The target is the winged helix-turn-helix transcription repressor HrcA DNA-binding domain-containing protein from Halobacteriales.

Target sequence, possibly a single domain: MVQIDLTTSQEQTLTALVNHHRSADGPVKGQTIADDVDRSLGTVQNQMQSLAQLGLVEGHSGPEGGYVPTEQAYAALGRDPGAETESLTVARDFERLDVTVDGIRFTTVNHPEECRAQLHLQQSVGQFSVGQAVAAGPTPKHNLVVAGTIVAIDDTQNTLILDIAQVEAPVEPPE

Starting minibinder sequence: QRRFAMSPAEYERKRQELLEKIRRLAEEGMYEDDFDFWFLRLMLRLFAEVYKRERRRRRRRRRRR

This is the structural model for those sequences.
Amino acid sequence: MVQIDLTTSQEQTLTALVNHHRSADGPVKGQTIADDVDRSLGTVQNQMQSLAQLGLVEGHSGPEGGYVPTEQAYAALGRDPGAETESLTVARDFERLDVTVDGIRFTTVNHPEECRAQLHLQQSVGQFSVGQAVAAGPTPKHNLVVAGTIVAIDDTQNTLILDIAQVEAPVEPPE
Amino acid sequence: QRRFAMSPAEYERKRQELLEKIRRLAEEGMYEDDFDFWFLRLMLRLFAEVYKRERRRRRRRRRRR
């Protein structure tokens, strides 16, 4: 079996497709992706053709047409395709945001002065900046809440990297 | 630095705005079992911890010259 090596540009385009498709629940227009990744429509169409040859994208014709990611696209990006999940509430600097966190990954947990986590978003991370304060949760099963400061942003993985200030569980919402 | 982090004055202004919002909701009969009221109080607590940690980071940076 051949591992699929995507260029940075292909990975960004595929990420944008997956993010938009999850929100739209249908084929995503090439122009929508072009706007998100700041590239021409022609460039995105060429990239989609290449991604389709790799089995990562399906093109749909017609006025309601566009692009749809395959299950292989999710695997290539390290994501869980179409799993039923609940949205976590997200706040930034005391303001609630309309974004979806679908994963929290603790990465540095055994250092006395540092604890880090990755927040994986379904939307583009372009609205976030290093230094902003973010809180996410509570999670559905165990009512976990995480809050911290963004220390890095990984656009290609749609991920915010937090220096954690607080982790709490359970933080139970009212009935 | 300041572009990426809330200044002490901006933090205090937003904190007071949130406290006033909580106070208004309490006067209207909102209780802990209302999600919006609960979430506002949670934000107040959580972002206080984030700001406290940011202040500690700034103090350490100054000590290192």
């Amino acid at each position: 079996m051949v591992q699929i090596d995507l260029t940075t540009s292909q990975e960004q385009t595929l990420t944008a497709l997956v993010n938009h498709h999850r929100s739209a629940d249908g084929p995503v227009k090439g122009q929508t992706i072009a706007d998100d990744v700041d590239r021409s429509l022609g460039t995105v169409q060429n990239q989609m053709q290449s991604l389709a040859q790799l089995g990562l994208v399906e093109g749909h014709s017609g006025p309601e047409g566009g692009y749809v990611p395959t299950e292989q696209a999710y695997a290539a990006l390290g994501r869980d395709p179409g799993a039923e999940t609940e949205s976590l509430t997200v706040a930034r600097d005391f303001e609630r945001l309309d974004v979806t966190v679908d994963g929290i990954r603790f990465t540095t947990v055994n250092h006395p002065e540092e604890c880090r986590a990755q927040l994986h978003l379904q939307q583009s991370v372009g609205q976030f900046s290093v230094g902003q304060a973010v809180a996410a949760g509570p999670t559905p099963k165990h009512n976990l809440v995480v809050a911290g400061t963004i220390v890095a942003i990984d656009d290609t993985q749609n991920t915010l990297i937090l220096d954690i200030a607080q982790v709490e569980a359970p933080v139970e919402p009212p009935e | 630095q300041r572009r990426f982090a809330m200044s002490p004055a901006e933090y205090e202004r937003k904190r007071q705005e949130l406290l006033e919002k909580i106070r208004r909701l309490a006067e209207e009969g909102m209780y802990e079992d209302d999600f919006d009221f609960w979430f506002l109080r949670l934000m107040l607590r959580l972002f206080a911890e984030v700001y406290k940690r940011e202040r500690r980071r700034r103090r350490r940076r100054r000590r290192r010259r």

All structures and effects described here are computed predictions, and none has been checked by experiment.

The first variant is L18W+L42W. In the starting binder, Leu18 in helix 1 rests against target Phe94, and Leu42 in helix 2 against target Val171. The pair is predicted to be deleterious, so the starting design remains the incumbent, the best design so far. Trp18 still touches Phe94 and Trp42 adds target Gly137 and Val145, but binder Met43 loses its contact with Phe94. The bulky indole rings may disturb the surrounding packing, though neither swap can be blamed individually.

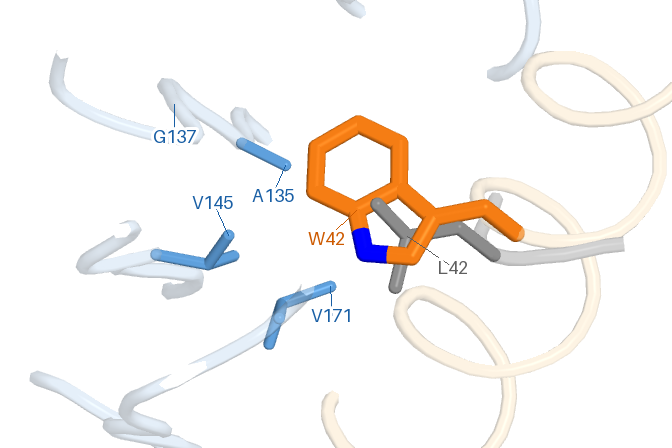
L42W beside target Gly137, Val145 and Val171, with the old side chain in gray, the new one in orange and target residues in blue. Throughout, dashed lines are the polar contacts of just the one model drawn; only those that persist from model to model count as bonds in the text.

W38Y changes a helix 2 tryptophan that lies across target Pro138 and the loop from Val171 to Pro174. Predicted affinity falls, and the swap is dropped. Tyr38 keeps target Glu172, Pro173 and Pro174 but no longer reaches Pro138 or Val171, and binder Leu42 also parts from Val171. A single ring is probably too small to span this proline-rich surface.

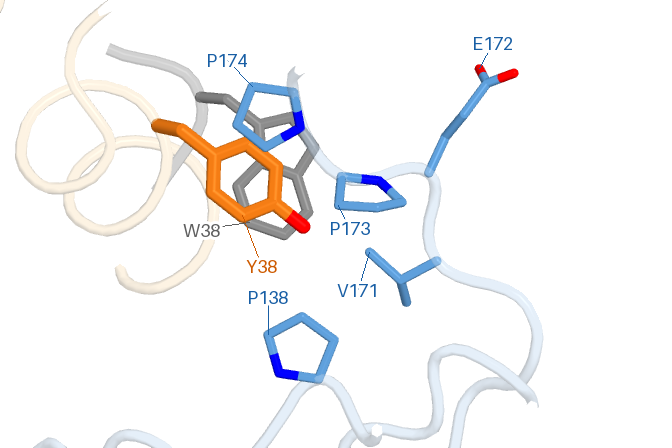
W38Y with target Pro138 and Val171 through Pro174.

In F4L+L46M, binder Phe4 belongs to the N-terminal loop and only grazes target Gly131, while Leu46 in helix 2 sits on target strand residues Val145, Ala147 and Gln166. This variant is expected to be a weaker binder than the incumbent and is set aside. Leu4 stays at the fringe, Met46 adds target Glu168, and a few contacts appear elsewhere along helix 2. These gains do not explain the result. Losing an aromatic ring or replacing leucine with a more flexible chain could each carry a cost.

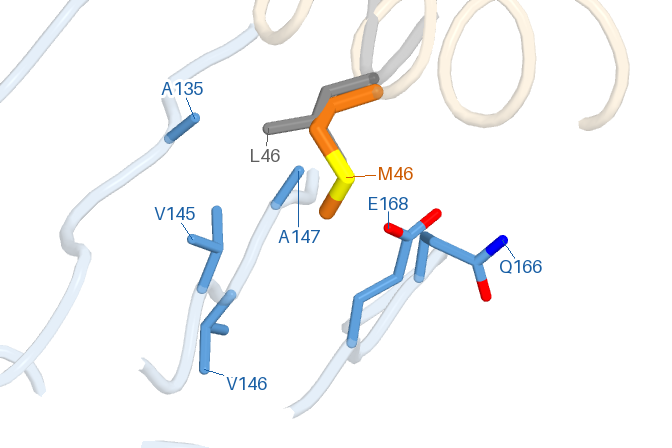
L46M near target Val145, Ala147, Gln166 and Glu168.

R2Y replaces an arginine in the binder's N-terminal loop that has no lasting contact with the target. The swap is predicted to boost binding, and this variant becomes the incumbent. Tyr2 lies on target strand residues Thr149 and Val151. Binder Phe4, Arg15 and Phe35 pick up target Ala133, Phe94 and Pro138, respectively, while Leu46 loses target Gln166. The aromatic ring likely anchors a loose end of the binder on a small nonpolar patch.

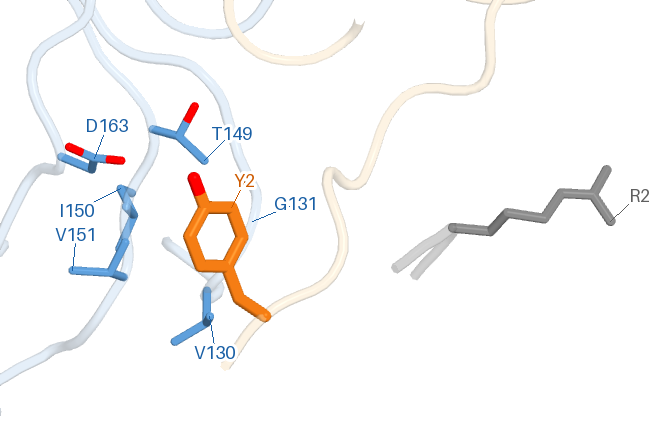
R2Y near target Thr149 and Val151, with the old binder superimposed on the new pose.

F39E puts an acid in helix 2 where the binder's phenylalanine touches target Thr89, Ala91 and Arg96. It is predicted to be neutral, so the incumbent keeps Phe39. Glu39 gives up Thr89 and Ala91 but stays against Arg96 and forms a salt bridge with it. The charge pairing may roughly repay the lost packing.

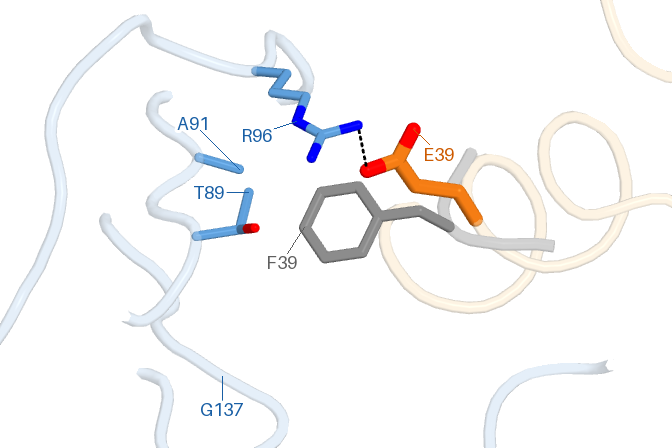
F39E with target Thr89, Ala91 and Arg96.

D34A+F39K places a lysine at the same site, where Phe39 meets target Thr89, Ala91 and Arg96, and removes a binder loop aspartate that skims target Pro174. Predicted affinity falls sharply, and both swaps are discarded. Ala34 makes no stable contact, and Lys39 trades the ring's packing for a hydrogen bond to Thr89. Since glutamate is tolerated at position 39, a plausible cause is a positive charge close to Arg96, with little to make up for the missing ring. The loss of Asp34 may also contribute.

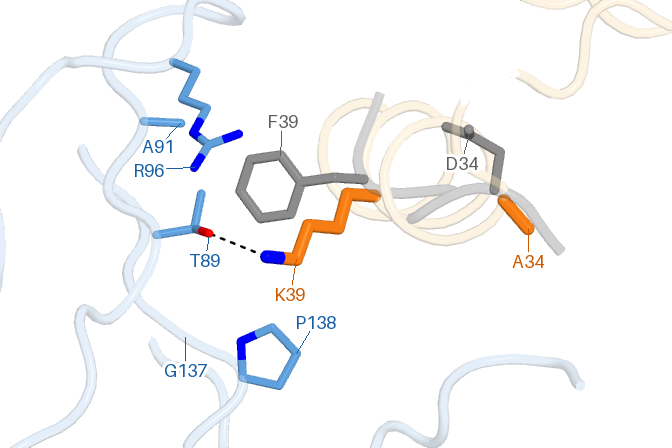
D34A+F39K, with target Thr89, Ala91, Arg96 and Pro138.

K21E reverses the charge of a helix 1 lysine that has no regular partner on the target. Predicted affinity is essentially unchanged, and the incumbent stands. Glu21 finds no partner either, which suggests that it lies too far from the interface for its charge to matter much.

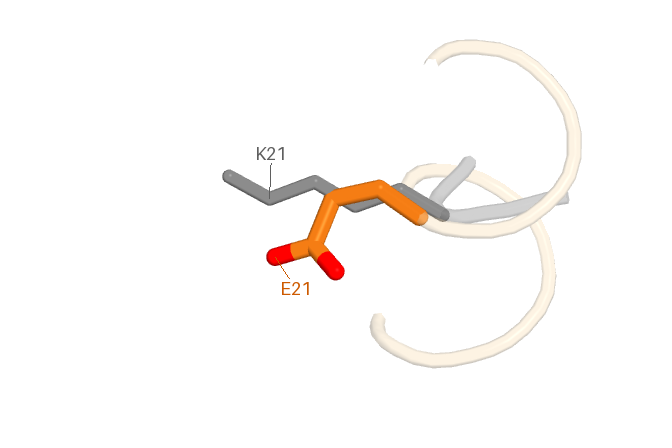
K21E on the binder, with no target residue near enough to show.

L18A shortens the helix 1 leucine that leans on target Phe94. The swap is predicted to diminish binding and is not kept. Ala18 cannot reach the target, and although binder Leu44 now touches Phe94, this and other shifts along helix 2 apparently do not compensate. Leucine seems well sized for the site, a reading that also fits the earlier variant containing Trp18.

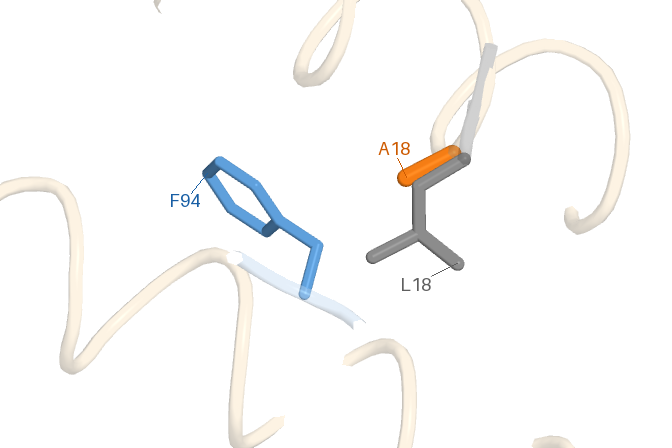
L18A next to target Phe94.

F35Y adds a hydroxyl to a helix 2 ring that contacts target Pro138, Pro173 and Pro174. The predicted effect is neutral, and Phe35 stays. Tyr35 loses Pro138 but holds Pro173 and Pro174. Aromatic faces pack well against proline, and either ring appears able to do that here.

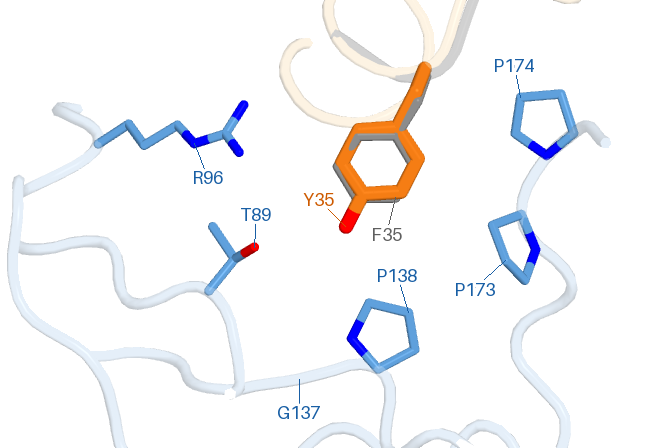
F35Y with target Pro138, Pro173 and Pro174.

R65Q alters the binder's C-terminal residue, which does not settle against the target. The variant is expected to bind about as well as the incumbent and is not adopted. Gln65 is equally unengaged, so the charge at this tip is probably dispensable.

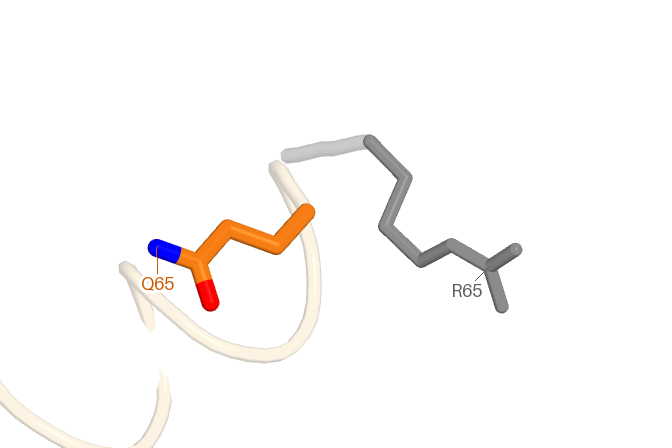
R65Q on the binder, with no target residue within drawing range.

M43E exchanges a helix 2 methionine that lies against target Ala91, Phe94 and Glu95. It is predicted to be beneficial and joins R2Y in the incumbent. Glu43 retains only Ala91 in this model, and binder Phe39 loses Ala91. Elsewhere, binder Met6, Phe35 and Glu54 gain contacts with target Phe94, Thr89 and Thr149, respectively. The glutamate forms no salt bridge, so its own contacts do not account for the gain. The binder may seat itself a little differently, or the acid may feel a longer-range attraction to target Arg96.

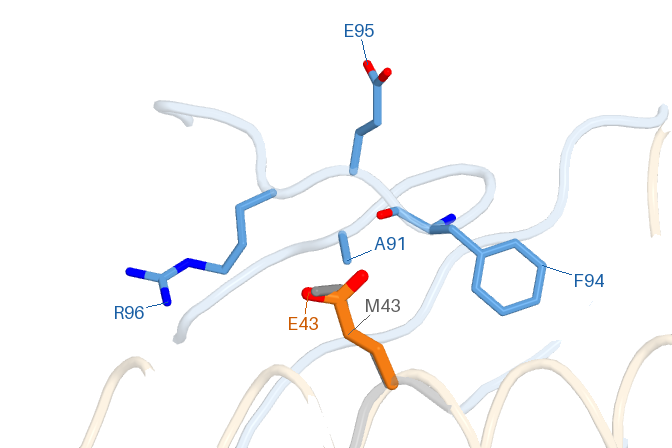
M43E among target Ala91, Phe94, Glu95 and Arg96.

W38R+E49M changes two helix 2 residues: Trp38, which covers target Pro138 and Val171 through Pro174, and Glu49, which touches target Gln166. The result is expected to be a much weaker binder, leaving the incumbent in place. Met49 preserves the Gln166 contact, but Arg38 holds none of the tryptophan's partners. Binder Phe35 also lets go of target Thr89 and Pro173, and Leu42 of Val171. Removal of the indole is the likelier cause, in line with W38Y, although these two swaps are not tested separately.

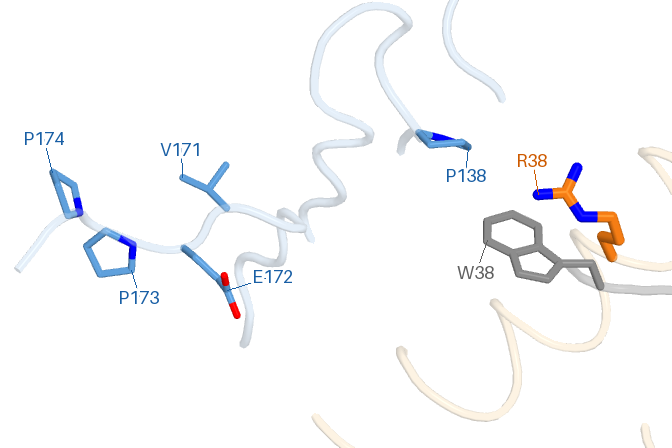
W38R with target Pro138, Val171, Glu172, Pro173 and Pro174.

F39W enlarges the helix 2 ring that, in the current incumbent, touches target Thr89 and Arg96. Predicted affinity holds level, so the incumbent is unchanged. Trp39 keeps Thr89 and exchanges Arg96 for target Ala91 and Ala136. Meanwhile, binder Tyr2 loses a hydrogen bond to target Asp163, and Phe47 loses contact with target Asp93. The gains and losses seem to cancel.

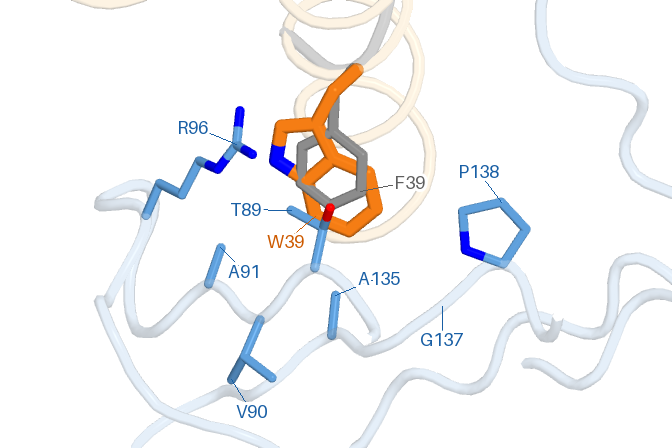
F39W near target Thr89, Ala91 and Arg96.

A5S+F39W combines the same replacement of Phe39, beside target Thr89 and Arg96, with a swap in the N-terminal loop. There, binder Ala5 touches target Gly131, and their backbones share a hydrogen bond. Predicted affinity rises, and both swaps enter the incumbent. Ser5 keeps the backbone pairing, adds hydrogen bonds to target Asp93 and the Gly131 backbone, and rests on target Gln132. Trp39 lies on target Thr89 and Ala135. Because F39W alone is predicted to be neutral, the serine probably makes the difference by fastening the loop with its hydroxyl. Whether it would do so without Trp39 is untested.

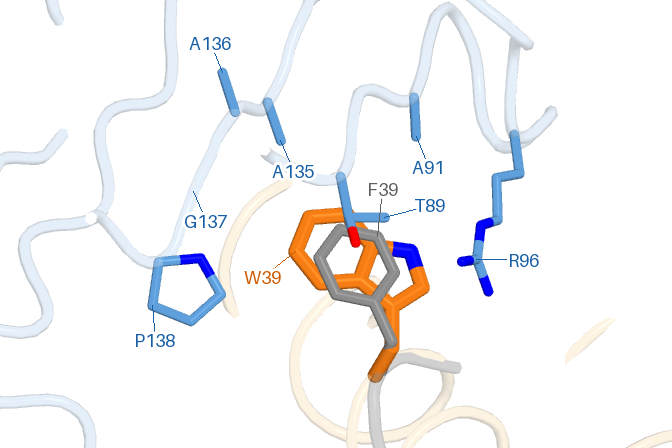
The F39W swap of A5S+F39W, with target Thr89, Arg96 and Ala135.

D33G removes the side chain of a binder loop aspartate that only brushes target Pro174. The swap is predicted to be neutral and is not carried forward. Gly33 remains just as marginal, suggesting that the aspartate adds little at the interface.

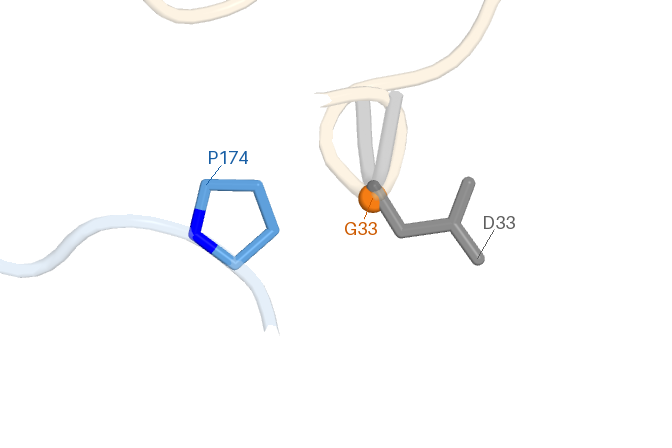
D33G beside target Pro174.

Y11F+F35Y takes a hydroxyl from helix 1 Tyr11, which contacts target Phe94, and adds one to helix 2 Phe35, now against target Thr89, Pro138, Pro173 and Pro174. No appreciable change in binding is predicted, and the incumbent is retained. Phe11 still meets Phe94, while Tyr35 loses Pro138, keeps the other prolines and forms a hydrogen bond to Thr89. As F35Y alone also suggests, the rings likely matter more than their hydroxyls.

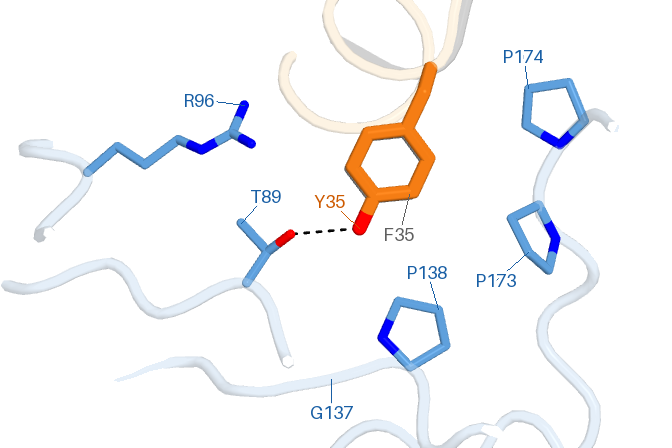
The F35Y swap of Y11F+F35Y, with target Thr89, Pro138, Pro173 and Pro174.

The best design overall is R2Y+A5S+F39W+M43E. It is expected to be a much stronger binder than the starting design, and its interface is modelled with confidence.

Final sequence: QYRFSMSPAEYERKRQELLEKIRRLAEEGMYEDDFDFWWLRLELRLFAEVYKRERRRRRRRRRRR

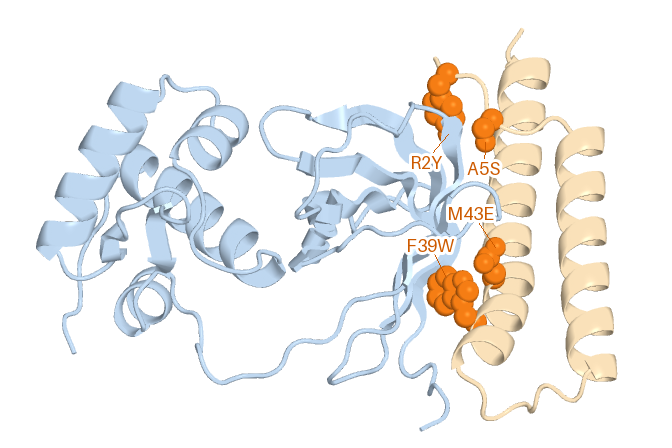
The final complex, with the target in pale blue, the binder in pale orange and side chains that differ from the start as orange spheres.

Against this target, the predictions favor a helix with a largely nonpolar face and a tryptophan at binder position 38 spanning target Pro138 and Val171 through Pro174. Phenylalanine or tyrosine serves beside it at position 35. Binder Leu42 continues the face on target Val171, while Leu46, Phe47 and Val50 cover the strands around target Ala133, Ala135 and Ala147. Target Phe94 is surrounded by binder Met6, an aromatic ring at 11, Lys14, Leu18 and Phe47. In the N-terminal loop, the models prefer tyrosine at 2 for packing and serine at 5 for hydrogen bonding.

Near target Arg96, glutamate is favored over methionine at binder position 43. Position 39 accepts phenylalanine, tryptophan or glutamate, though the last is tried only alongside Met43. Modelled salt bridges link binder Asp36, Arg45, Arg53 and Arg60 to target Arg96, Glu168, Asp163 and Glu113, respectively, but no swap probes those binder residues. The changes tried at binder positions 21, 33 and 65 make little predicted difference. The predictions argue against replacing Trp38 or trimming Leu18. On the less certain evidence of paired swaps, they also disfavor lysine at 39, tryptophans at both 18 and 42, and F4L+L46M, even though the last two variants add contacts.